# Shaping a minibinder against a DUF2513 protein

A leucine flanked by serines, on a loop between two helices, marks the binding site on this target, a DUF2513 domain-containing protein from Bacillaceae.

The target's sequence is: MKLNYDCVRSILLELEENLTLNDGVTLYQLKDFETFKEYGYETSVYALTKLIEADFLNGSVSRADNKIDYIGVGSITWDGHQFLDNIRDNAVWSKTKDAVKSLSSVSLSILSNVGESITKKLIGLE

The starting minibinder, 64 residues long, is: QERLNEEEVFDLIYNLAEFGLSAEEIAEILKQYASPEVLRRVAEELPEHFPDWPGYEELKRRLQ

Computed backbone of the complex, before any changes:
Amino acid sequence: MKLNYDCVRSILLELEENLTLNDGVTLYQLKDFETFKEYGYETSVYALTKLIEADFLNGSVSRADNKIDYIGVGSITWDGHQFLDNIRDNAVWSKTKDAVKSLSSVSLSILSNVGESITKKLIGLE
Amino acid sequence: QERLNEEEVFDLIYNLAEFGLSAEEIAEILKQYASPEVLRRVAEELPEHFPDWPGYEELKRRLQ
């Protein structure tokens, strides 16, 4: 199953809006996210699992009978915030996607590093 | 651990160079995601793939 990069960005933005210091979100609440409505359950859950696996989210996933049984997201990590801050800019995001578009499989790690490098180039930092 | 193959490395170089990243910046990304063996092969073939890009000599040195 391929990672949908726009879904990743969308769900990070929506999590930023919905997470609080004392409250996380569960799969029950996530199903009502605009991201889930736009991209669908499977694509959005896959993006969430990869964000947790990459340590951009503090969260957990449990499975029963080859199905996702529970997802809980407590916070966006430091690395997750750095990634989001770079890709929230539409110009950075568009160029980041273009840079990796020909790769057959792209991890969030590569996407994050490329996004950071493009951000630095566009704002003149080195 | 993800590891880029040789074809993917060339594609990434092309796109990053097109956006204006330096050979140094490109090398730092590549070293994180490709094996030293792949990078050595890429370095040997850089003149063939990027003969007119002024950064290819510096990138070649940095990948070796």
């Amino acid at each position: 199953m391929k990672l949908n990069y726009d879904c990743v960005r969308s769900i990070l933005l929506e999590l930023e809006e919905n997470l609080t210091l004392n409250d996380g979100v569960t799969l029950y609440q996530l199903k009502d996210f605009e991201t889930f409505k736009e991209y669908g359950y499977e694509t959005s859950v896959y993006a969430l699992t990869k964000l947790i696996e990459a340590d951009f989210l503090n969260g957990s996933v449990s499975r029963a009978d080859n199905k996702i049984d529970y997802i809980g997201v407590g916070s966006i990590t430091w690395d997750g915030h750095q990634f989001l801050d770079n890709i929230r800019d539409n110009a950075v995001w568009s160029k980041t996607k273009d840079a990796v578009k020909s790769l057959s499989s792209v991890s969030l790690s590569i996407l994050s590093n490329v996004g950071e490098s493009i951000t630095k180039k566009l704002i003149g930092l080195e | 651990q993800e590891r880029l193959n040789e074809e993917e490395v060339f594609d990434l170089i092309y796109n990053l160079a097109e956006f204006g990243l330096s050979a140094e910046e490109i090398a730092e990304i590549l070293k994180q995601y490709a094996s030293p063996e792949v990078l050595r092969r890429v370095a040997e073939e850089l003149p063939e793939h990027f003969p007119d890009w002024p950064g290819y000599e510096e990138l070649k040195r940095r990948l070796q």

That leucine is the target's Leu103. The binder's first helix lies along the target from Lys95 to Ser104, while its second helix meets Ser109, Ile110 and Asn113. Throughout, residues numbered 95 or higher are the target's, and the others mentioned are the binder's.

All structures and binding changes here are computed, not measured, and reflect how a structure prediction model rates each variant's interface. Each round mutates the current lead, the best design so far, and is judged against it.

## The first helix and the loop before it

What happens when the binder's aspartate 11 is mutated to tyrosine?

The variant is predicted to bind worse, so the starting design remains the current lead. Asp11, in the first helix, rests against the target's Ser102, and Tyr11 does the same. The large ring finds no new partner, though the contacts alone do not explain the loss.

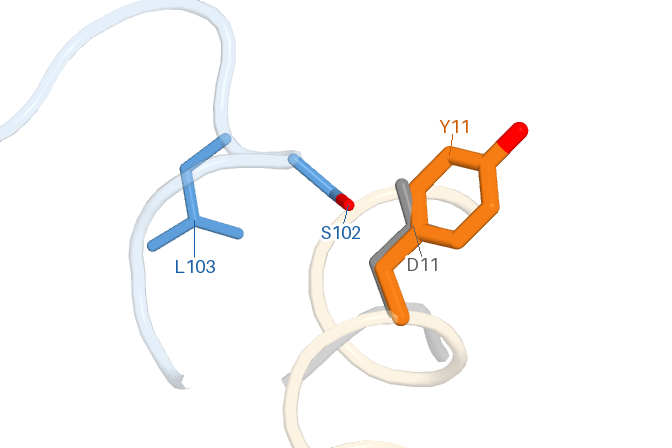
Aspartate 11 to tyrosine near the target's Ser102 and Leu103, with the old side chain in gray, the new one in orange and target residues in blue. Each close-up shows one of several predicted models, with close polar atoms joined by dashes; the description keeps to bonds found in a majority of the models.

How does leucine 4 to glycine, in the binder's opening loop, fare?

The modelled interface deteriorates. Leu4 only grazes the target's Leu103 and Ile110, and Gly4 makes no lasting contact. Farther off, the binder's Tyr33 picks up Leu103 but loses its hydrogen bonds and packing with Ser109. Even a light hydrophobic contact may therefore help position other parts of the binder.

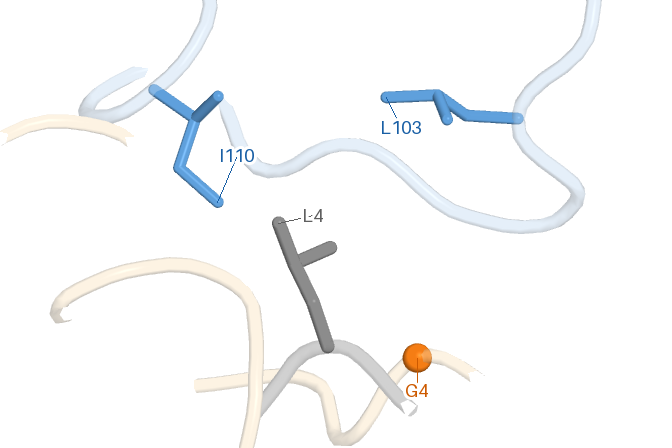
Leucine 4 to glycine, with the target's Leu103 and Ile110.

What does leucine 16 to phenylalanine do in the first helix?

It is computed to be strongly unfavorable. Leu16 lightly touches the target's Ala99 and Val114, and with Phe16 the binder can no longer be placed reliably. The ring may be too bulky for the space, but there is no dependable structure to confirm this.

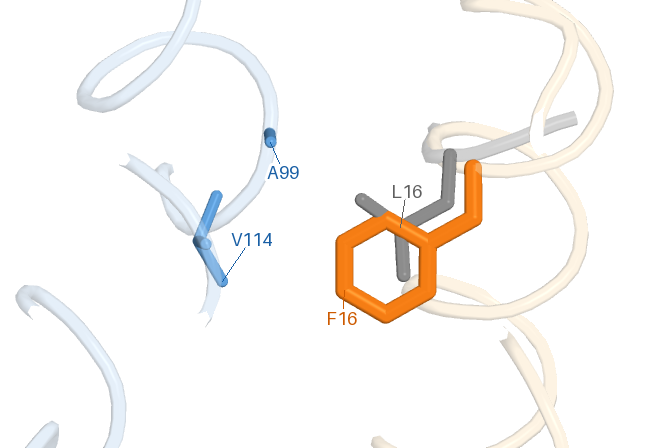
Leucine 16 to phenylalanine, with the target's Ala99 and Val114.

And glutamate 8 to serine, earlier in the same helix?

This mutation is predicted to impair binding. Glu8 lies against the target's Leu103 and hydrogen bonds to both the backbone and side chain of Ser104. Ser8 merely brushes those residues, which suggests that it is too short to do the same work in this design.

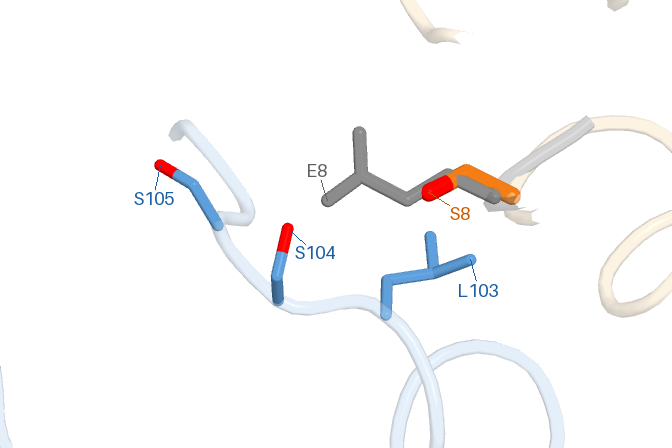
Glutamate 8 to serine beside the target's Leu103, Ser104 and Ser105.

## Across the binder's two contact helices

What comes of pairing phenylalanine 19 to glutamine with glutamate 25 to leucine?

The modelled interface improves greatly, and both mutations enter the current lead. In the first helix, Phe19 lies against the target's Lys95, Asp98, Ala99 and Ile118, whereas Gln19 concentrates on Lys95, touching it and hydrogen bonding to its backbone. In the second helix, Glu25 has no stable partner, but Leu25 reaches the target's Lys120 and Glu126.

The binder's Leu21 also settles against Ile118 and its Ile29 against Ser117, while Gly20 loses a backbone hydrogen bond to Lys121. A slimmer polar residue at the charged edge and a nonpolar one at position 25 may let the helices seat better, although neither mutation can be credited alone.

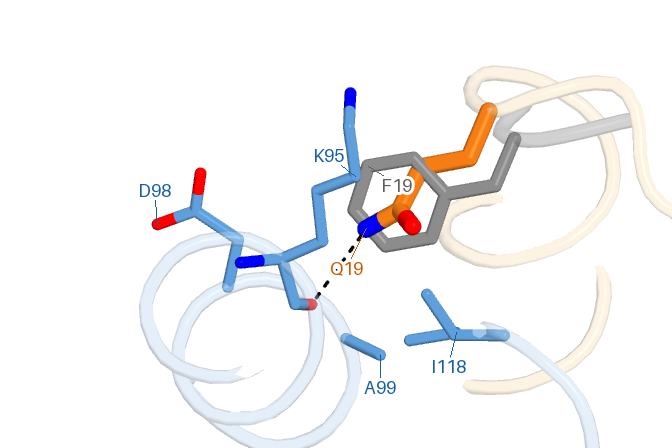
Phenylalanine 19 to glutamine among the target's Lys95, Asp98, Ala99 and Ile118.

How do glutamine 19 to lysine and glutamate 28 to lysine work out together?

The pair is computed to be unfavorable and is not kept. Lys19 forms a salt bridge with the target's Asp98 and touches Lys95 and Ala99, but lacks glutamine's bond to the Lys95 backbone. On the second helix, position 28 trades a faint contact with Lys120 for one with Asn113.

The binder also shifts. Its Asn15, Leu21 and Leu25 find new contacts, while its Glu2 lets go of Ser107 and Ile110. A new salt bridge is thus no guarantee of a better prediction when the rest of the interface moves.

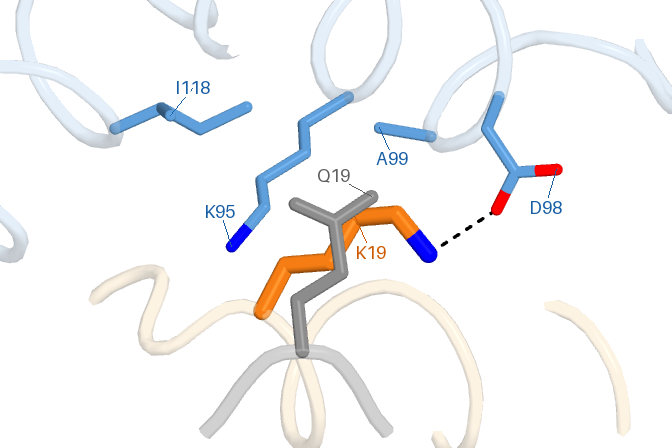
Glutamine 19 to lysine, with the target's Lys95, Asp98, Ala99 and Ile118.

What is the effect of aspartate 11 to isoleucine?

Predicted binding is essentially unchanged, and Asp11 stays. Ile11 keeps the contact with the target's Ser102 and adds Leu103, a natural partner for a hydrophobic side chain. However, the binder loses hydrogen bonds from Glu8 to Ser104 and from Tyr33 to the Ile110 backbone, so gains and losses may cancel.

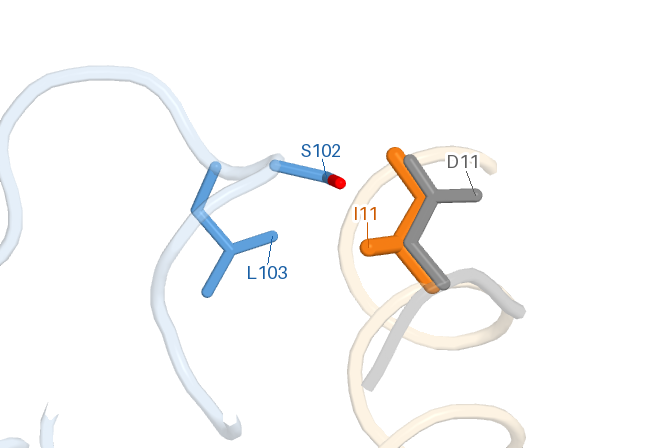
Aspartate 11 to isoleucine next to the target's Ser102 and Leu103.

## Along the second helix

Where does leucine 25 to arginine leave the design?

The modelled interface holds about level, so the current lead keeps leucine. Leu25 leans on the target's Lys120 and Glu126, while Arg25 hydrogen bonds to Asn113 and Ser117. The binder's Leu4 gains contact with Leu103, but Leu21 leaves Ile118 and Ile29 leaves Val114. Polar bonds appear to replace hydrophobic packing at roughly equal value.

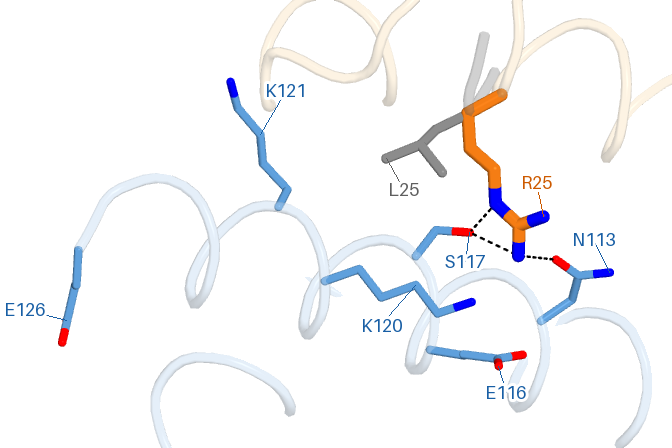
Leucine 25 to arginine, with the target's Asn113, Ser117, Lys120 and Glu126 among the residues drawn.

What about tyrosine 33 to histidine?

The variant is predicted to bind better and becomes the current lead. Tyr33 touches and hydrogen bonds to the target's Ser109, Ile110 and Asn113. His33 still rests on Ser109 and Ile110 but hydrogen bonds only to Asn113. Elsewhere, the binder's Glu2 gains packing against Ser107, and Asp11 loses Ser102. The smaller polar ring may fit more comfortably, since the prediction improves even as hydrogen bonds disappear.

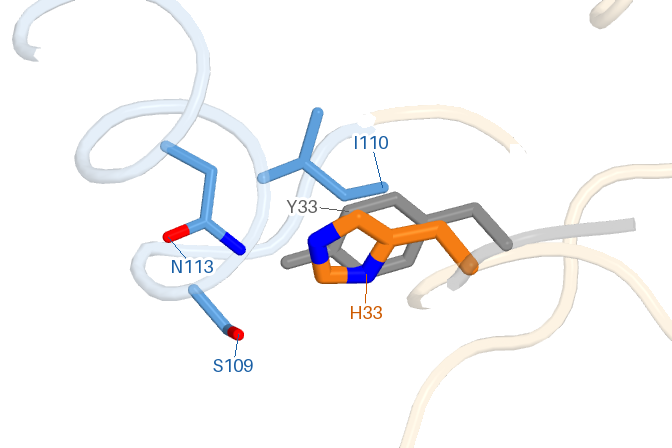
Tyrosine 33 to histidine beside the target's Ser109, Ile110 and Asn113.

What follows from glutamine 32 to lysine together with tyrosine 56 to tryptophan?

The combination is computed to be favorable, and both mutations are carried forward. Gln32 hydrogen bonds to the target's Asn113, which Lys32 only skims. Position 56, in the binder's fourth helix, has no persistent target contact with either ring, and Glu2 loses its packing against Ser107 and Ile110. These contacts do not explain the gain, and either mutation could be responsible.

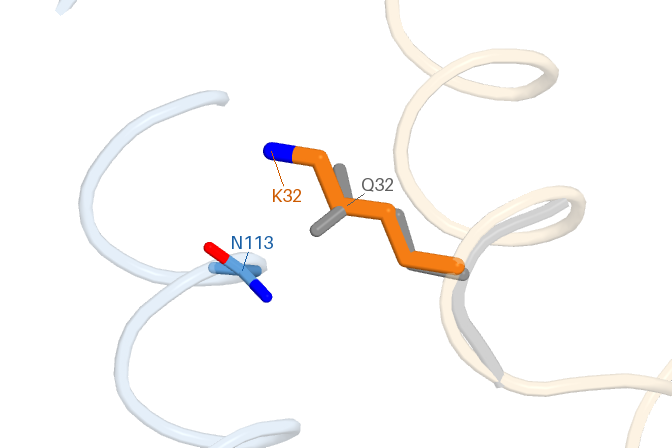
Glutamine 32 to lysine near the target's Asn113.

## The binder's loops and the helical faces beside them

How does the first helix take glutamate 8 to alanine with asparagine 15 to proline?

The pair is computed to be roughly neutral, and the current lead stands. Ala8 gives up the hydrogen bond to the target's Ser104 and scarcely reaches Leu103. Pro15 stays against Ala99 but lacks asparagine's hydrogen bonds to Ser102 and the Ala99 backbone.

New contacts may compensate: the binder's Asp11 meets Ser102, Leu25 meets Ser117, and the Ser22 backbone bonds to Glu126. Shortening Glu8 is tolerated in this setting, even alongside proline, which often strains a helix.

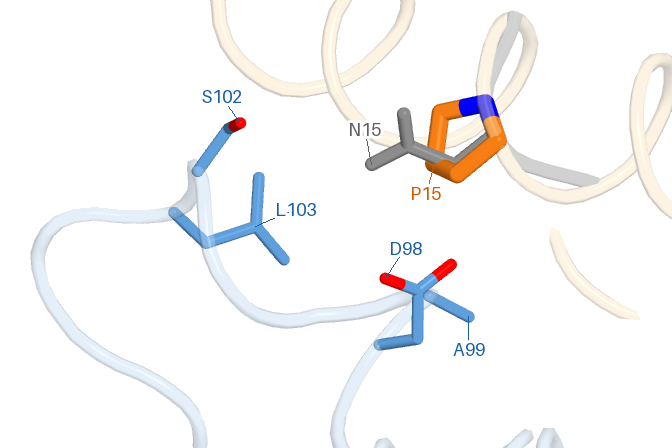
Asparagine 15 to proline, with the target's Asp98, Ala99, Ser102 and Leu103.

What happens with leucine 4 to glutamine plus glutamate 8 to lysine?

The modelled interface deteriorates sharply. In the current lead, Leu4 rests on the target's Ile110, and Glu8 engages Leu103 and Ser104. The variant has no trustworthy placement on the target. Losing a hydrophobic contact, reversing a charge, or both could be the cause.

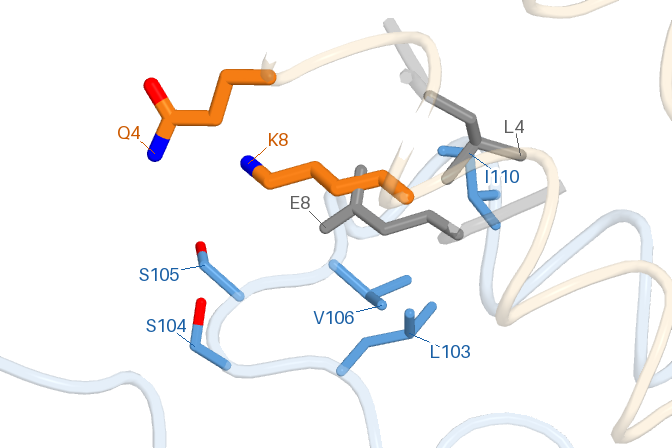
Glutamate 8 to lysine and leucine 4 to glutamine, with the target's Leu103 through Val106 and Ile110.

And if leucine 4 to glutamine comes with leucine 21 to arginine?

This variant is predicted to bind far worse than the current lead. Leu21, in the loop between the binder's first two helices, nestles against the target's Ser117, Ile118 and Lys121. Arginine would bring positive charge near a hydrophobic residue and a lysine, but the modelled complex is too uncertain to show its contacts. Because Gln4 occurs in this round and the previous one, it could contribute to both losses.

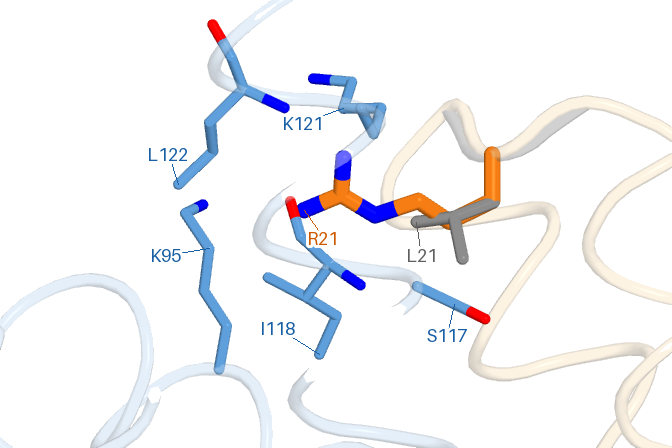
Leucine 21 to arginine, with the variant overlaid on the earlier design's pose near the target's Ser117, Ile118 and Lys121.

What does asparagine 15 to glycine do by itself?

Predicted binding stays about the same, and Asn15 is retained. Gly15 hardly contacts the target's Ala99 and lacks asparagine's hydrogen bonds. The binder's Asp11 gains packing with Ser102 and Leu103, and Leu12 with Leu103. Meanwhile, Gln19 loses its bond to the Lys95 backbone, and Leu21 and Leu25 lose Lys121. The bonds from Asn15 seem dispensable, perhaps because packing around the target's loop makes up for them.

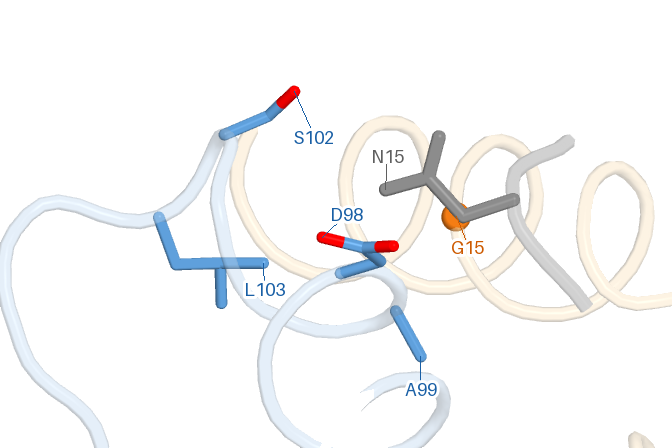
Asparagine 15 to glycine near the target's Asp98, Ala99, Ser102 and Leu103.

How do leucine 16 to isoleucine and isoleucine 29 to threonine fare as a pair?

They are predicted to impair binding. Ile16 touches the target's Ala99 just as Leu16 does. On the second helix, Ile29 lies against Val114 and Ser117, whereas Thr29 offers only a hydrogen bond to Ser117. The binder's His33 adds packing with Asn113. Lost hydrophobic cover over Val114 is a plausible cause, though the different branching at position 16 may also matter.

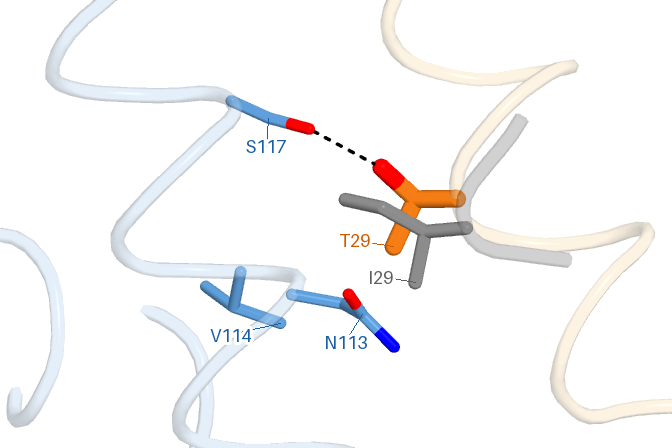
Isoleucine 29 to threonine beside the target's Asn113, Val114 and Ser117.

What results from asparagine 15 to tyrosine with glutamate 28 to serine?

The mutations are computed to be highly unfavorable. Tyr15 lies against the target's Asp98 and Ala99 without asparagine's hydrogen bonds, and Ser28 loses the salt bridge that Glu28 makes with Lys120. The binder's Gln19 moves its hydrogen bond from the backbone of Lys95 to the side chain, and Leu25 loses Lys121.

Since glycine is tolerated at position 15, the missing asparagine bonds are an unlikely explanation on their own. Tyrosine's bulk, the lost salt bridge, or both are more plausible.

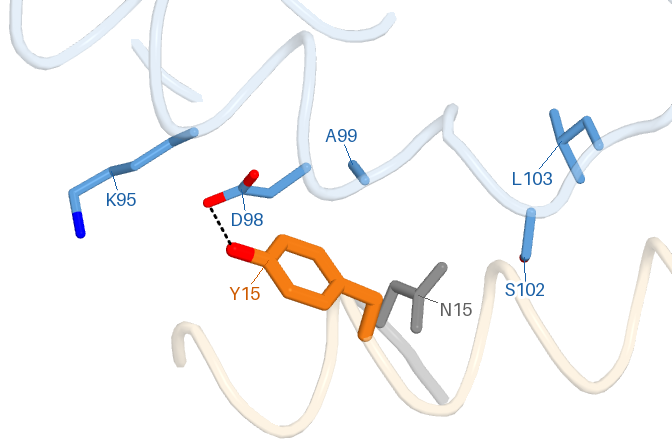
Asparagine 15 to tyrosine, with the target's Lys95, Asp98, Ala99, Ser102 and Leu103.

## The interface as a whole

Which design comes out best?

It is the one combining phenylalanine 19 to glutamine, glutamate 25 to leucine, glutamine 32 to lysine, tyrosine 33 to histidine and tyrosine 56 to tryptophan. It is predicted to bind far better than the starting design, and its interface is modelled with confidence.

Its sequence is: QERLNEEEVFDLIYNLAEQGLSAELIAEILKKHASPEVLRRVAEELPEHFPDWPGWEELKRRLQ

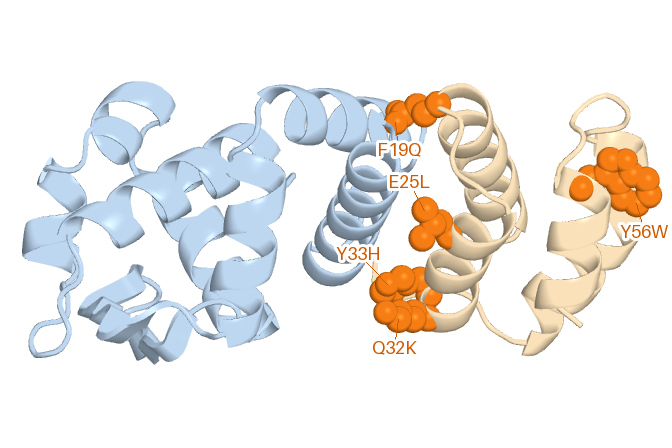
The whole final complex, with the target in pale blue, the binder in pale orange and side chains that differ from the start as orange spheres.

What does this target want from a binder?

The predictions favor aliphatic side chains over the target's nonpolar patches: the binder's Leu4 on Ile110, Leu12 and Leu16 on Ala99, Leu21 on Ile118, and Ile29 on Val114. Around these, the best model has polar links from the binder's Gln1 backbone to Ser105 and Ser107, Glu8 to Ser104, Gln19 to the Lys95 backbone, Glu28 to Lys120, and His33 to Asn113. Histidine at 33 is the only gain isolated by a single mutation, while Gln19 with Leu25, and Lys32 with Trp56, are favored as pairs.

The models leave some freedom, accepting isoleucine at binder position 11, glycine at 15 and arginine at 25. They disfavor glycine at 4, serine at 8, tyrosine at 11 and especially phenylalanine at 16. Paired mutations suggest, less certainly, avoiding polar replacements at 4, 21 and 29, lysine at 8 or 19, a bulky ring at 15, and the loss of glutamate at 28. Overall, the predictions favor preserving hydrophobic packing and a comfortable fit over simply adding hydrogen bonds or salt bridges.